Variants of an antibody Fv against ester cyclase

The target, ester cyclase: MSTDENKLLVRDFVGRVINDRDLDAAHTYVAEDVVEQVPFPGQGPGLSGLKDVLRGLFVAFPDMHWTIDEQMAEADKVLTRFTWTGTHDGEFFGVPASGRTVSVWGMVIDRIEHGRIKDTRILMDALGLMRQVGA

The starting Fv, with each chain numbered sequentially: VH: QVQLVQSGAEVKKPGASVKVSCKAFGYTFKEYYIHWVRQAPGQGLEWVGWIRPFSGGTNYAQKFQGRVTMTRDTSISTAYMELSRLRSDDTAVYYCARSEDPKYRFDIWGQGTMVTVSS VL: DIQMTQSPSSVSASVGDRVTIACRASESIYNRLNWYQQRPGKAPQLLIYAASNLESGVPSRFSGSGSGTDFTLTINSLQPEDFATYYCQQHLRLPLTFGGGTKLEIK

Backbone model:
Amino acid sequence: MSTDENKLLVRDFVGRVINDRDLDAAHTYVAEDVVEQVPFPGQGPGLSGLKDVLRGLFVAFPDMHWTIDEQMAEADKVLTRFTWTGTHDGEFFGVPASGRTVSVWGMVIDRIEHGRIKDTRILMDALGLMRQVGA
Amino acid sequence: QVQLVQSGAEVKKPGASVKVSCKAFGYTFKEYYIHWVRQAPGQGLEWVGWIRPFSGGTNYAQKFQGRVTMTRDTSISTAYMELSRLRSDDTAVYYCARSEDPKYRFDIWGQGTMVTVSS
Amino acid sequence: DIQMTQSPSSVSASVGDRVTIACRASESIYNRLNWYQQRPGKAPQLLIYAASNLESGVPSRFSGSGSGTDFTLTINSLQPEDFATYYCQQHLRLPLTFGGGTKLEIK
Repeated sequence: MSTDENKLLVRDFVGRVINDRDLDAAHTYVAEDVVEQVPFPGQGPGLSGLKDVLRGLFVAFPDMHWTIDEQMAEADKVLTRFTWTGTHDGEFFGVPASGRTVSVWGMVIDRIEHGRIKDTRILMDALGLMRQVGA
Repeated sequence: QVQLVQSGAEVKKPGASVKVSCKAFGYTFKEYYIHWVRQAPGQGLEWVGWIRPFSGGTNYAQKFQGRVTMTRDTSISTAYMELSRLRSDDTAVYYCARSEDPKYRFDIWGQGTMVTVSS
Repeated sequence: DIQMTQSPSSVSASVGDRVTIACRASESIYNRLNWYQQRPGKAPQLLIYAASNLESGVPSRFSGSGSGTDFTLTINSLQPEDFATYYCQQHLRLPLTFGGGTKLEIK
């Protein structure tokens, strides 16, 4: 796939799987054995681990929405800079729902192999998130 | 300039099908979702579904599941909505609208296509 | 499905008036609400997104407020071109749903 097509694949993953919460479609975009190099605490391996993390985020932030601010691509890799917003309306890593709104920015590099995300590494403003929820 | 241009008005009999086109100009067609929204005469707006031009993936409102098919031809930047087994209460103006995300704002709308279903 | 209820269904006002239109959701939609303007015979146009953000090119006399279940669109100093029908729309979950509309008529 071209670098432009790789960027569109990642954009569709964000739109459909994260923003539309269609976890059943995740296998279209993500390899079953995907490697997350910067896992959330307690994240299990592969696609099932990724889906478990997303389920937890959907519960904690029922209105979560990811905006892609920019993308760059080279060879088989896509860098995506994003901002997500949400309302802390469920338990998140032991922190009870605070009702506070959050805005969290970050970056992810995805490596595309055979038309699917095979390898990913994410960095987001976790300190900012914890401050915003009152921890 | 960014715009969506739709096919002309259609008159159909009950039981027939209609296919409405929506051609995109001035932006990269694959980058945006195309939604379809209808409005019966004197009534409000009703969401029909979306198509993602890059993948061809679709999501339809349950009311239309089994009767609507959304497709696209990326080589001519055109989306299509086909509604089958038409009945008189399908009489409406059908709009296409773009969105950068399946659940976000509709910033550009087509001009609308009147579909009239009558015996 | 999330049901959206607008009130009033119609309102008559004069040029220069302040008009407020209400929209209520059947469950919390947080700030995931858009407002559209539809002039007679025309397609809808986006006015406000995410409850309070003014779309580029929309006059500053339009404003939106609210969160959770109760939202308002306010038009300060009504102009002749504001004669239209206004729709709210939730974008929290599919299917996307619209309010029934509020028709603004000029006296």

Every structure and binding outcome here came from computation, and nothing was measured.

The first mutant changed heavy-chain Asp101 to Trp, and the predicted verdict was a poorer binder than the starting design, which remained the incumbent. From CDR-H3, the aspartate had hydrogen-bonded to target Asn19 and rested against both that residue and His65. The tryptophan could not be placed reliably. A large indole probably made a poor substitute for a short hydrogen-bond acceptor at this polar spot.

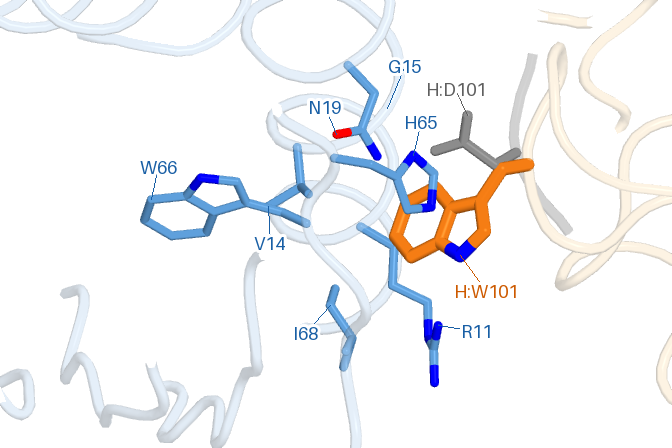
Heavy-chain Asp101 to Trp near target Asn19 and His65, with the old side chain in gray, the new one in orange and target residues in blue. Here and below, any dashes link polar atoms that lie close in one sampled model; only those that persist from model to model count as bonds in the text.

Given heavy-chain Lys103 to Arg together with light-chain Tyr30 to Arg, binding was expected to be greatly diminished. The lysine had hydrogen-bonded to the backbone of target Asn19, with its charge close to the like charge of Arg21. The tyrosine, in CDR-L1, had lain across target Pro62, Asp63, Thr87 and Asp89, hydrogen-bonding to the last. Losing that broad contact looked costly, but there was no dependable pose, and the two effects could not be separated.

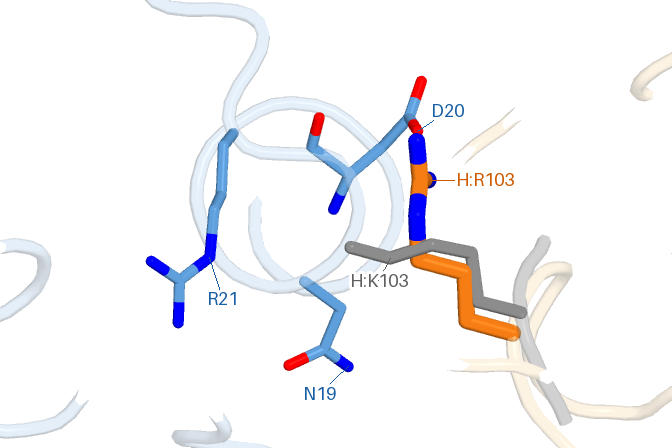
Heavy-chain Lys103 to Arg, overlaid on the incumbent's pose, beside target Asn19, Asp20 and Arg21.

When heavy-chain Arg52 to His and light-chain Tyr30 to Arg went in together, predicted affinity fell sharply. Arg52, in CDR-H2, had formed a salt bridge with target Asp12, which a shorter, mostly neutral histidine would be unlikely to keep. The new side chains' positions were uncertain. Suspicion fell on the tyrosine replacement shared with the previous mutant, though neither pair isolated it.

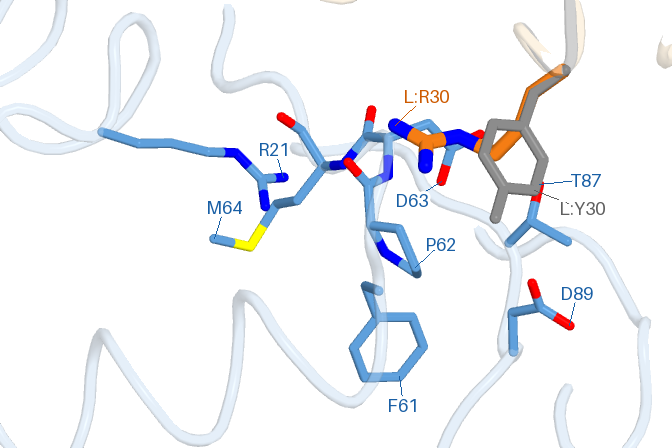
Light-chain Tyr30 to Arg, overlaid on the incumbent's pose, near target Pro62, Asp63, Thr87 and Asp89.

For heavy-chain Phe54 to Glu, the computed call was that binding was far down. This CDR-H2 ring had sat on a helical patch of the target formed by Glu5, Leu8 and Leu9. The mutant gave no trustworthy pose, but the chemistry suggested a reason: glutamate would cover the leucines poorly and bring a negative charge toward target Glu5.

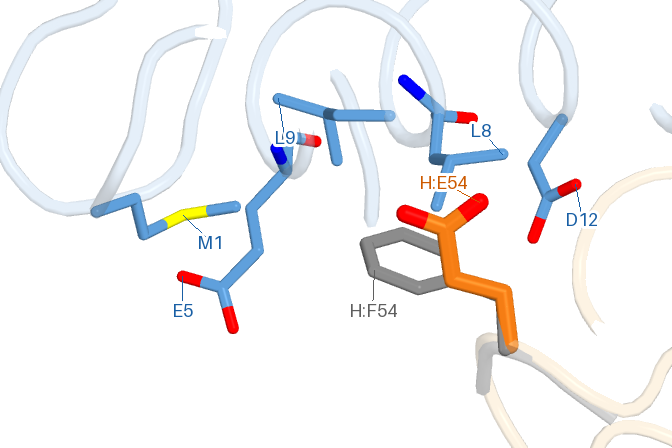
Heavy-chain Phe54 to Glu, overlaid on the incumbent's pose, with target Glu5, Leu8 and Leu9.

The verdict on heavy-chain Asp101 to Thr was a binder predicted to be impaired. Threonine is small and polar, so bulk alone could hardly explain the sensitivity of this position. Its contacts were unresolved, but a hydroxyl on a branched side chain may have been unable to reproduce the carboxylate's hydrogen bond to target Asn19.

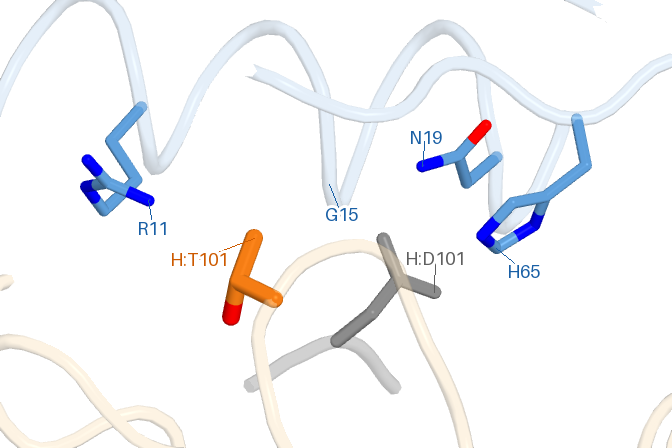
Heavy-chain Asp101 to Thr among target Arg11, Gly15, Asn19 and His65.

With heavy-chain Gly57 to Asp, binding was expected to improve. The glycine, in CDR-H2, had made no consistent contact with the target. The aspartate formed a salt bridge with target Arg16 and a hydrogen bond to Tyr29, and it probably helped by giving that basic helix residue an oppositely charged partner. This mutant became the incumbent.

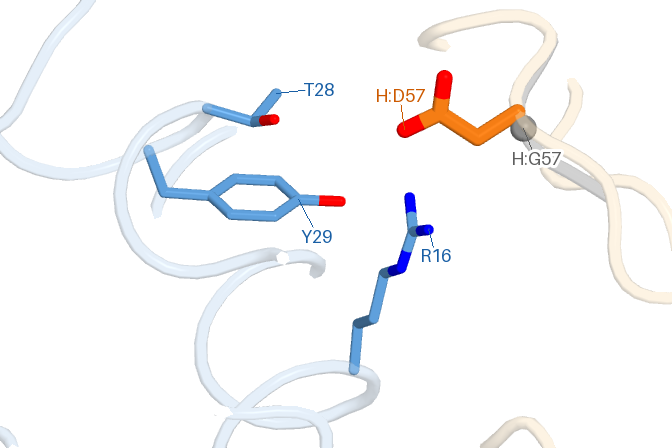
Heavy-chain Gly57 to Asp with target Arg16, Thr28 and Tyr29.

Putting in light-chain Leu92 to Val and light-chain Arg93 to Ala lowered predicted affinity greatly. Of these CDR-L3 neighbours, the leucine had leaned on target Asp63, while the arginine had no persistent partner on the target. The shorter valine might have fallen short of Asp63, but with two replacements and an uncertain pose, that remained a guess.

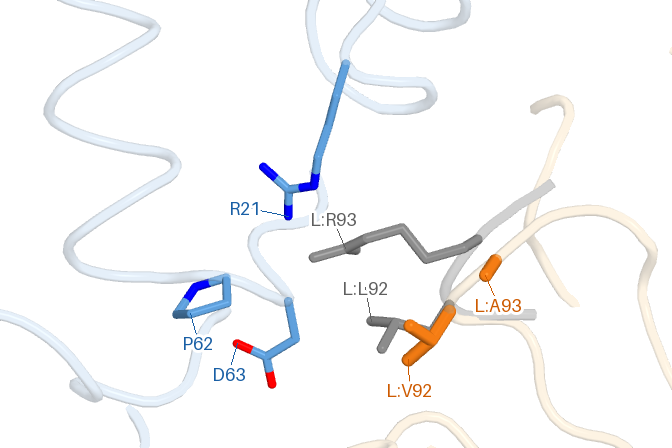
Light-chain Leu92 to Val and Arg93 to Ala near target Arg21, Pro62 and Asp63.

The call on heavy-chain Lys103 to Leu was that predicted binding went up. Leucine kept the lysine's packing against target Asp20 and gave up its hydrogen bond to the Asn19 backbone. Elsewhere, the backbone of light-chain Leu92 gained a hydrogen bond to target Arg21, and heavy-chain Asp57 lost its bond to target Tyr29. Removing a positive charge plausibly let Arg21 settle against the light chain. The new incumbent carried both heavy-chain Asp57 and Leu103.

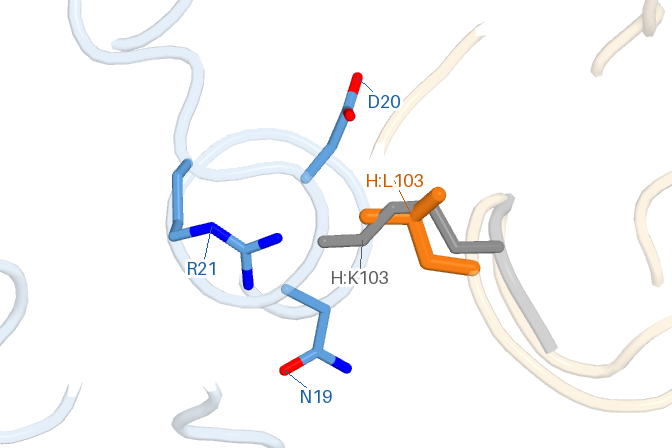
Heavy-chain Lys103 to Leu beside target Asn19, Asp20 and Arg21.

Next came heavy-chain Leu103 to Arg, and the modelled verdict was a severely impaired binder. Arginine recovered the hydrogen bond to the backbone of target Asn19 but put a positive charge close to target Arg21, which lost its bond to light-chain Leu92. Heavy-chain Glu31 also shifted from target Leu8 to Arg11. Repulsion from Arg21 apparently cost more than the recovered hydrogen bond was worth.

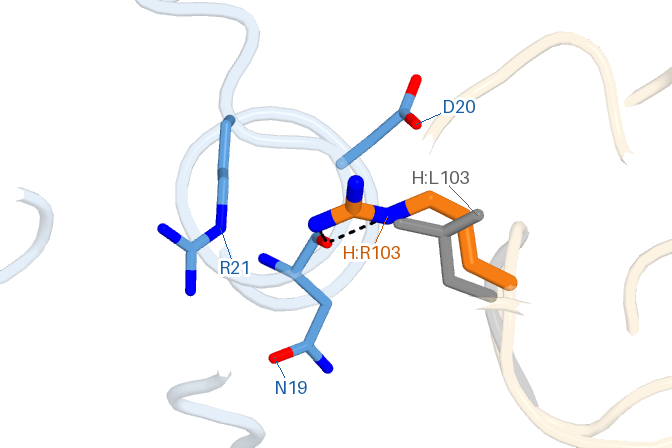
Heavy-chain Leu103 to Arg with target Asn19, Asp20 and Arg21.

Given heavy-chain Arg52 to Ile and heavy-chain Tyr104 to Gln, the expectation was improved binding. The isoleucine gave up the salt bridge to target Asp12 and only grazed Asp12, Arg16 and Tyr29, while the glutamine lay against target His65 as the tyrosine had. Heavy-chain Phe54 gained contact with target Met1, and light-chain Leu94 with target Asp20. Packing was lost between heavy-chain Glu31 and target Leu8, heavy-chain Asp101 and target Asn19, and light-chain Arg32 and target Asp63. These exchanges did not clearly explain the gain, and neither replacement could be credited alone. Both were carried forward in the new incumbent.

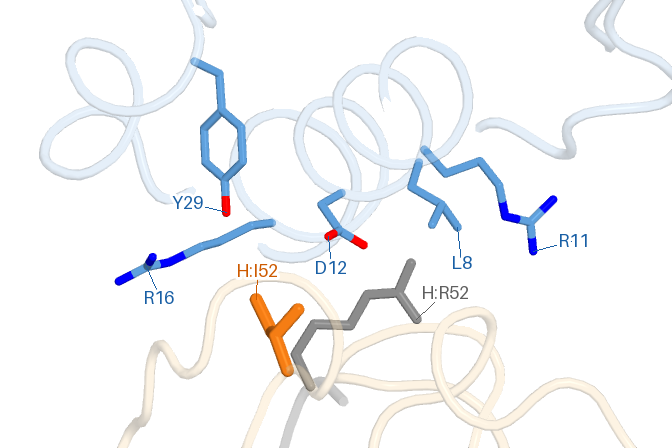
Heavy-chain Arg52 to Ile near target Asp12, Arg16 and Tyr29.

When heavy-chain Glu31 to Gly and heavy-chain Asp57 to Tyr were introduced, computed affinity dropped steeply. Position 31 only brushed target Leu8 and Arg11, before and after. The tyrosine lay against target Arg16 and hydrogen-bonded to it, but the salt bridge was gone, as was the packing of heavy-chain Trp50 on that arginine and of heavy-chain Phe54 on target Met1. The disturbance around Arg16 seemed the likelier cause, although a glycine could also have loosened CDR-H1.

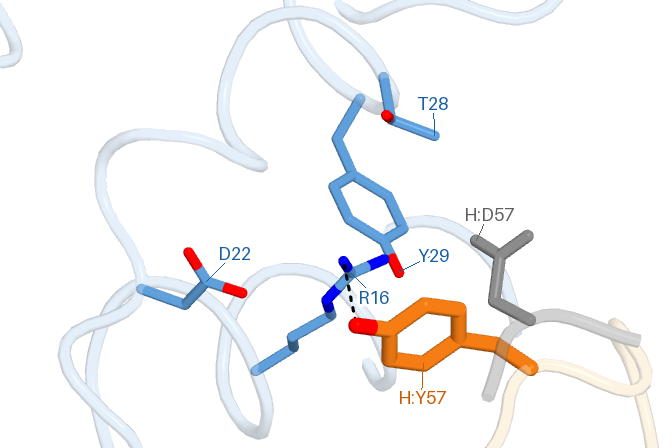
Heavy-chain Asp57 to Tyr with target Arg16, Asp22, Thr28 and Tyr29.

For heavy-chain Pro102 to Ser with heavy-chain Leu103 to Arg, the call was that modelled binding was far down. The proline had fitted against target Gly15 and Asp20, and the serine hydrogen-bonded to Asp20 instead. The arginine engaged target Asn19 and formed a salt bridge with Asp20, yet again sat near Arg21. Light-chain Leu92 lost its bond to target Arg21, and light-chain Leu94 its contact with target Asp20. The new polar contacts evidently did not compensate, and since this arginine had been damaging alone, the serine's share was unknown.

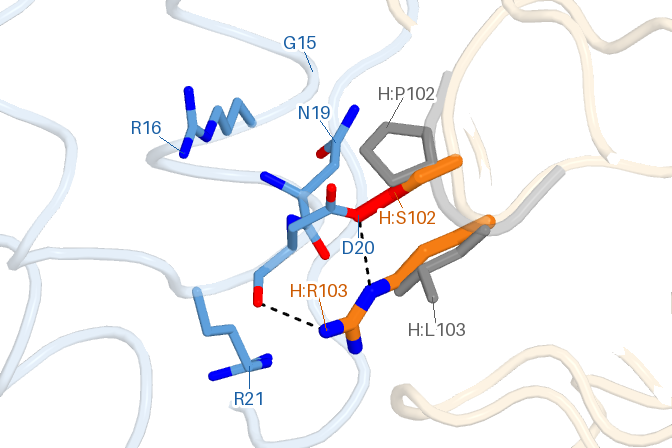
Heavy-chain Pro102 to Ser and Leu103 to Arg near target Gly15, Asn19, Asp20 and Arg21.

Light-chain Tyr30 to Arg, now on its own, was predicted to give a badly impaired binder. No reliable pose emerged, but this replacement could have accounted for both earlier pairs that contained it. Although target Asp63 and Asp89 might seem to invite a positive charge, the patch they share with Pro62 and Thr87 appeared to prefer a flat ring with a hydrogen-bonding hydroxyl.

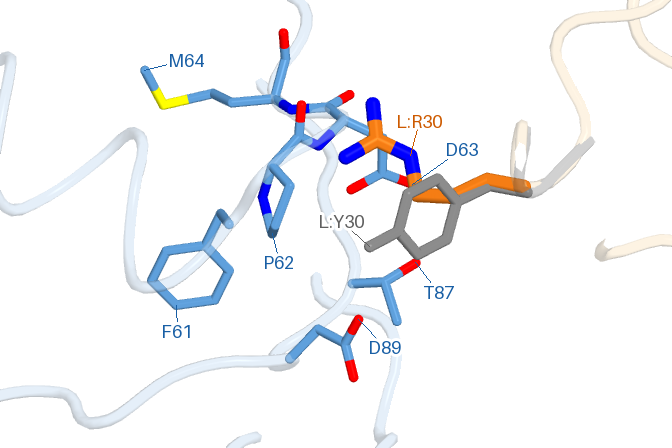
Light-chain Tyr30 to Arg, superposed on the incumbent's pose, with target Pro62, Asp63, Thr87 and Asp89.

With heavy-chain Asp101 to Tyr, binding was expected to be much diminished. The tyrosine rested on target His65 and reached the backbone of Ile68 with a hydrogen bond, but the bond to Asn19 was gone. Taken with tryptophan and threonine, this suggested that the site favored the short carboxylate itself, perhaps for its charge as well as its geometry.

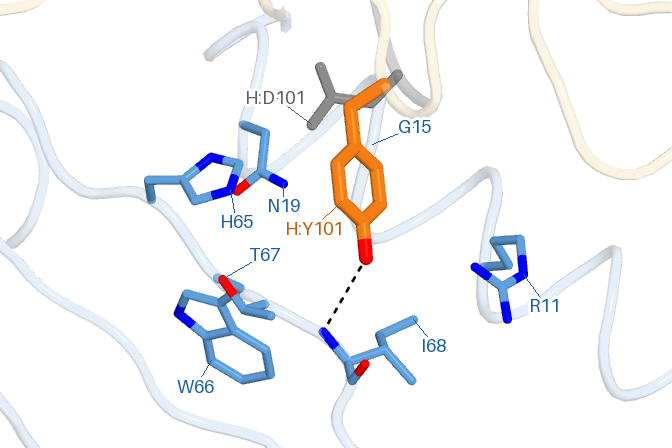
Heavy-chain Asp101 to Tyr near target Asn19, His65 and Ile68.

When light-chain Arg93 to Ser went in, predicted affinity held about level, and the incumbent was kept. Both side chains merely skimmed target Arg21, so there was little to lose. That tolerance pointed toward light-chain Leu92 as the sensitive member of the earlier CDR-L3 pair, though that mutant had alanine at 93 and a different background.

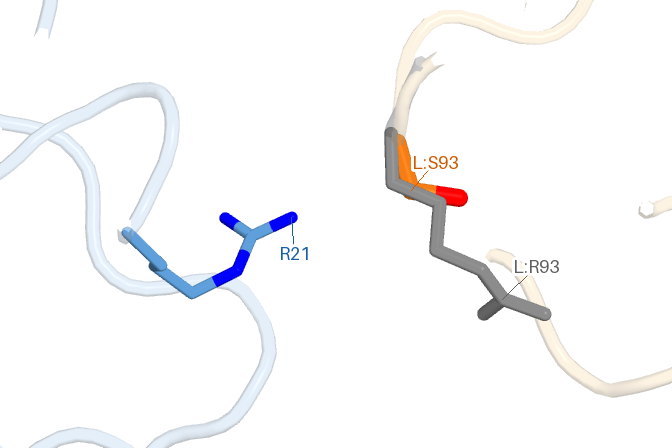
Light-chain Arg93 to Ser beside target Arg21.

The call for heavy-chain Lys30 to Met was that computed binding was essentially flat. The lysine, in CDR-H1, had rested against target Leu8, whereas the methionine made only glancing contact with it. This packing seemed to contribute little, and the replacement was not kept.

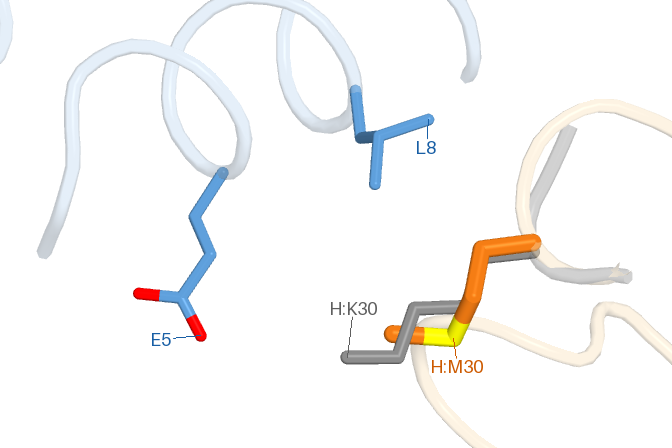
Heavy-chain Lys30 to Met with target Glu5 and Leu8.

On heavy-chain Tyr33 to Lys combined with heavy-chain Leu103 to Lys, the predicted verdict was a much weaker binder. Tyr33 had lightly touched target Asp12, Gly15 and Arg16, and the lysine replacing it formed a salt bridge with target Asp20. Lys103 left Asp20 and only grazed target His65. Heavy-chain Pro102 moved from target Gly15 and Asp20 to His65, and heavy-chain Asp101 lost its bond to target Asn19. Heavy-chain Lys30 gained a salt bridge to target Glu5, and heavy-chain Asp57 packed against target Arg16, but the displacement of CDR-H3 probably outweighed these gains. Either lysine, or both, could have caused it.

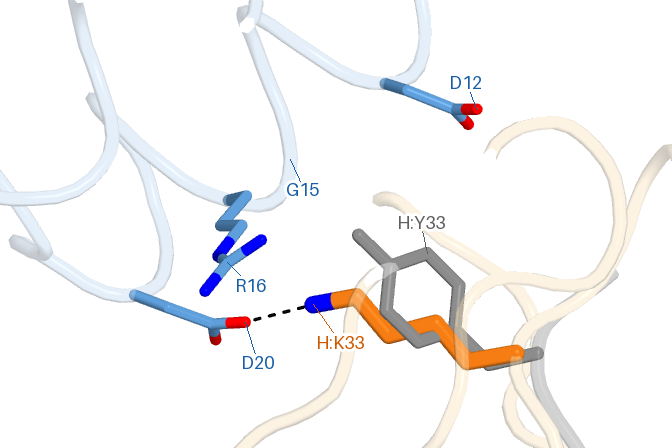
Heavy-chain Tyr33 to Lys among target Asp12, Gly15, Arg16 and Asp20.

The best design of the series carried heavy-chain Arg52 to Ile, Gly57 to Asp, Lys103 to Leu and Tyr104 to Gln, with the light chain unchanged. It was predicted to bind far better than the start, through a confidently modelled interface.

Its sequence: VH: QVQLVQSGAEVKKPGASVKVSCKAFGYTFKEYYIHWVRQAPGQGLEWVGWIIPFSGDTNYAQKFQGRVTMTRDTSISTAYMELSRLRSDDTAVYYCARSEDPLQRFDIWGQGTMVTVSS VL: DIQMTQSPSSVSASVGDRVTIACRASESIYNRLNWYQQRPGKAPQLLIYAASNLESGVPSRFSGSGSGTDFTLTINSLQPEDFATYYCQQHLRLPLTFGGGTKLEIK

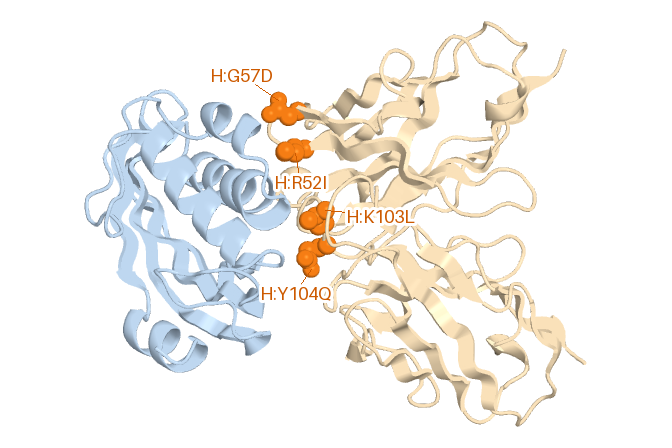
The whole final complex, with the target in pale blue, the binder in pale orange and the side chains that differ from the start as orange spheres.

Along the target's helical surface, the predictions favored a hydrophobic ring at heavy-chain 54 over target Leu8 and Leu9, and an aspartate at heavy-chain 57 to pair with target Arg16, against which heavy-chain Trp50 also packed. In CDR-H3 they favored Asp101 for its bond to target Asn19 and an uncharged leucine at 103 against target Asp20. Heavy-chain Pro102 fitted over target Gly15 and Asp20 but was never varied alone, and heavy-chain Ile52 and Gln104 were supported only as a pair. On the light chain, the preference was for Tyr30 across the target patch of Pro62, Asp63, Thr87 and Asp89, and probably for Leu92 against target Asp63. Heavy-chain 30 and light-chain 93 each tolerated a neutral replacement.

The predictions argued against a positive charge at heavy-chain 103 near target Arg21, an acid at heavy-chain 54, an arginine at light-chain 30, and giving up the carboxylate at heavy-chain 101. Extra hydrogen bonds and salt bridges were no guarantee of better predicted binding, particularly when they came at the expense of the existing fit around target Arg16, Asn19, Asp20 and Arg21.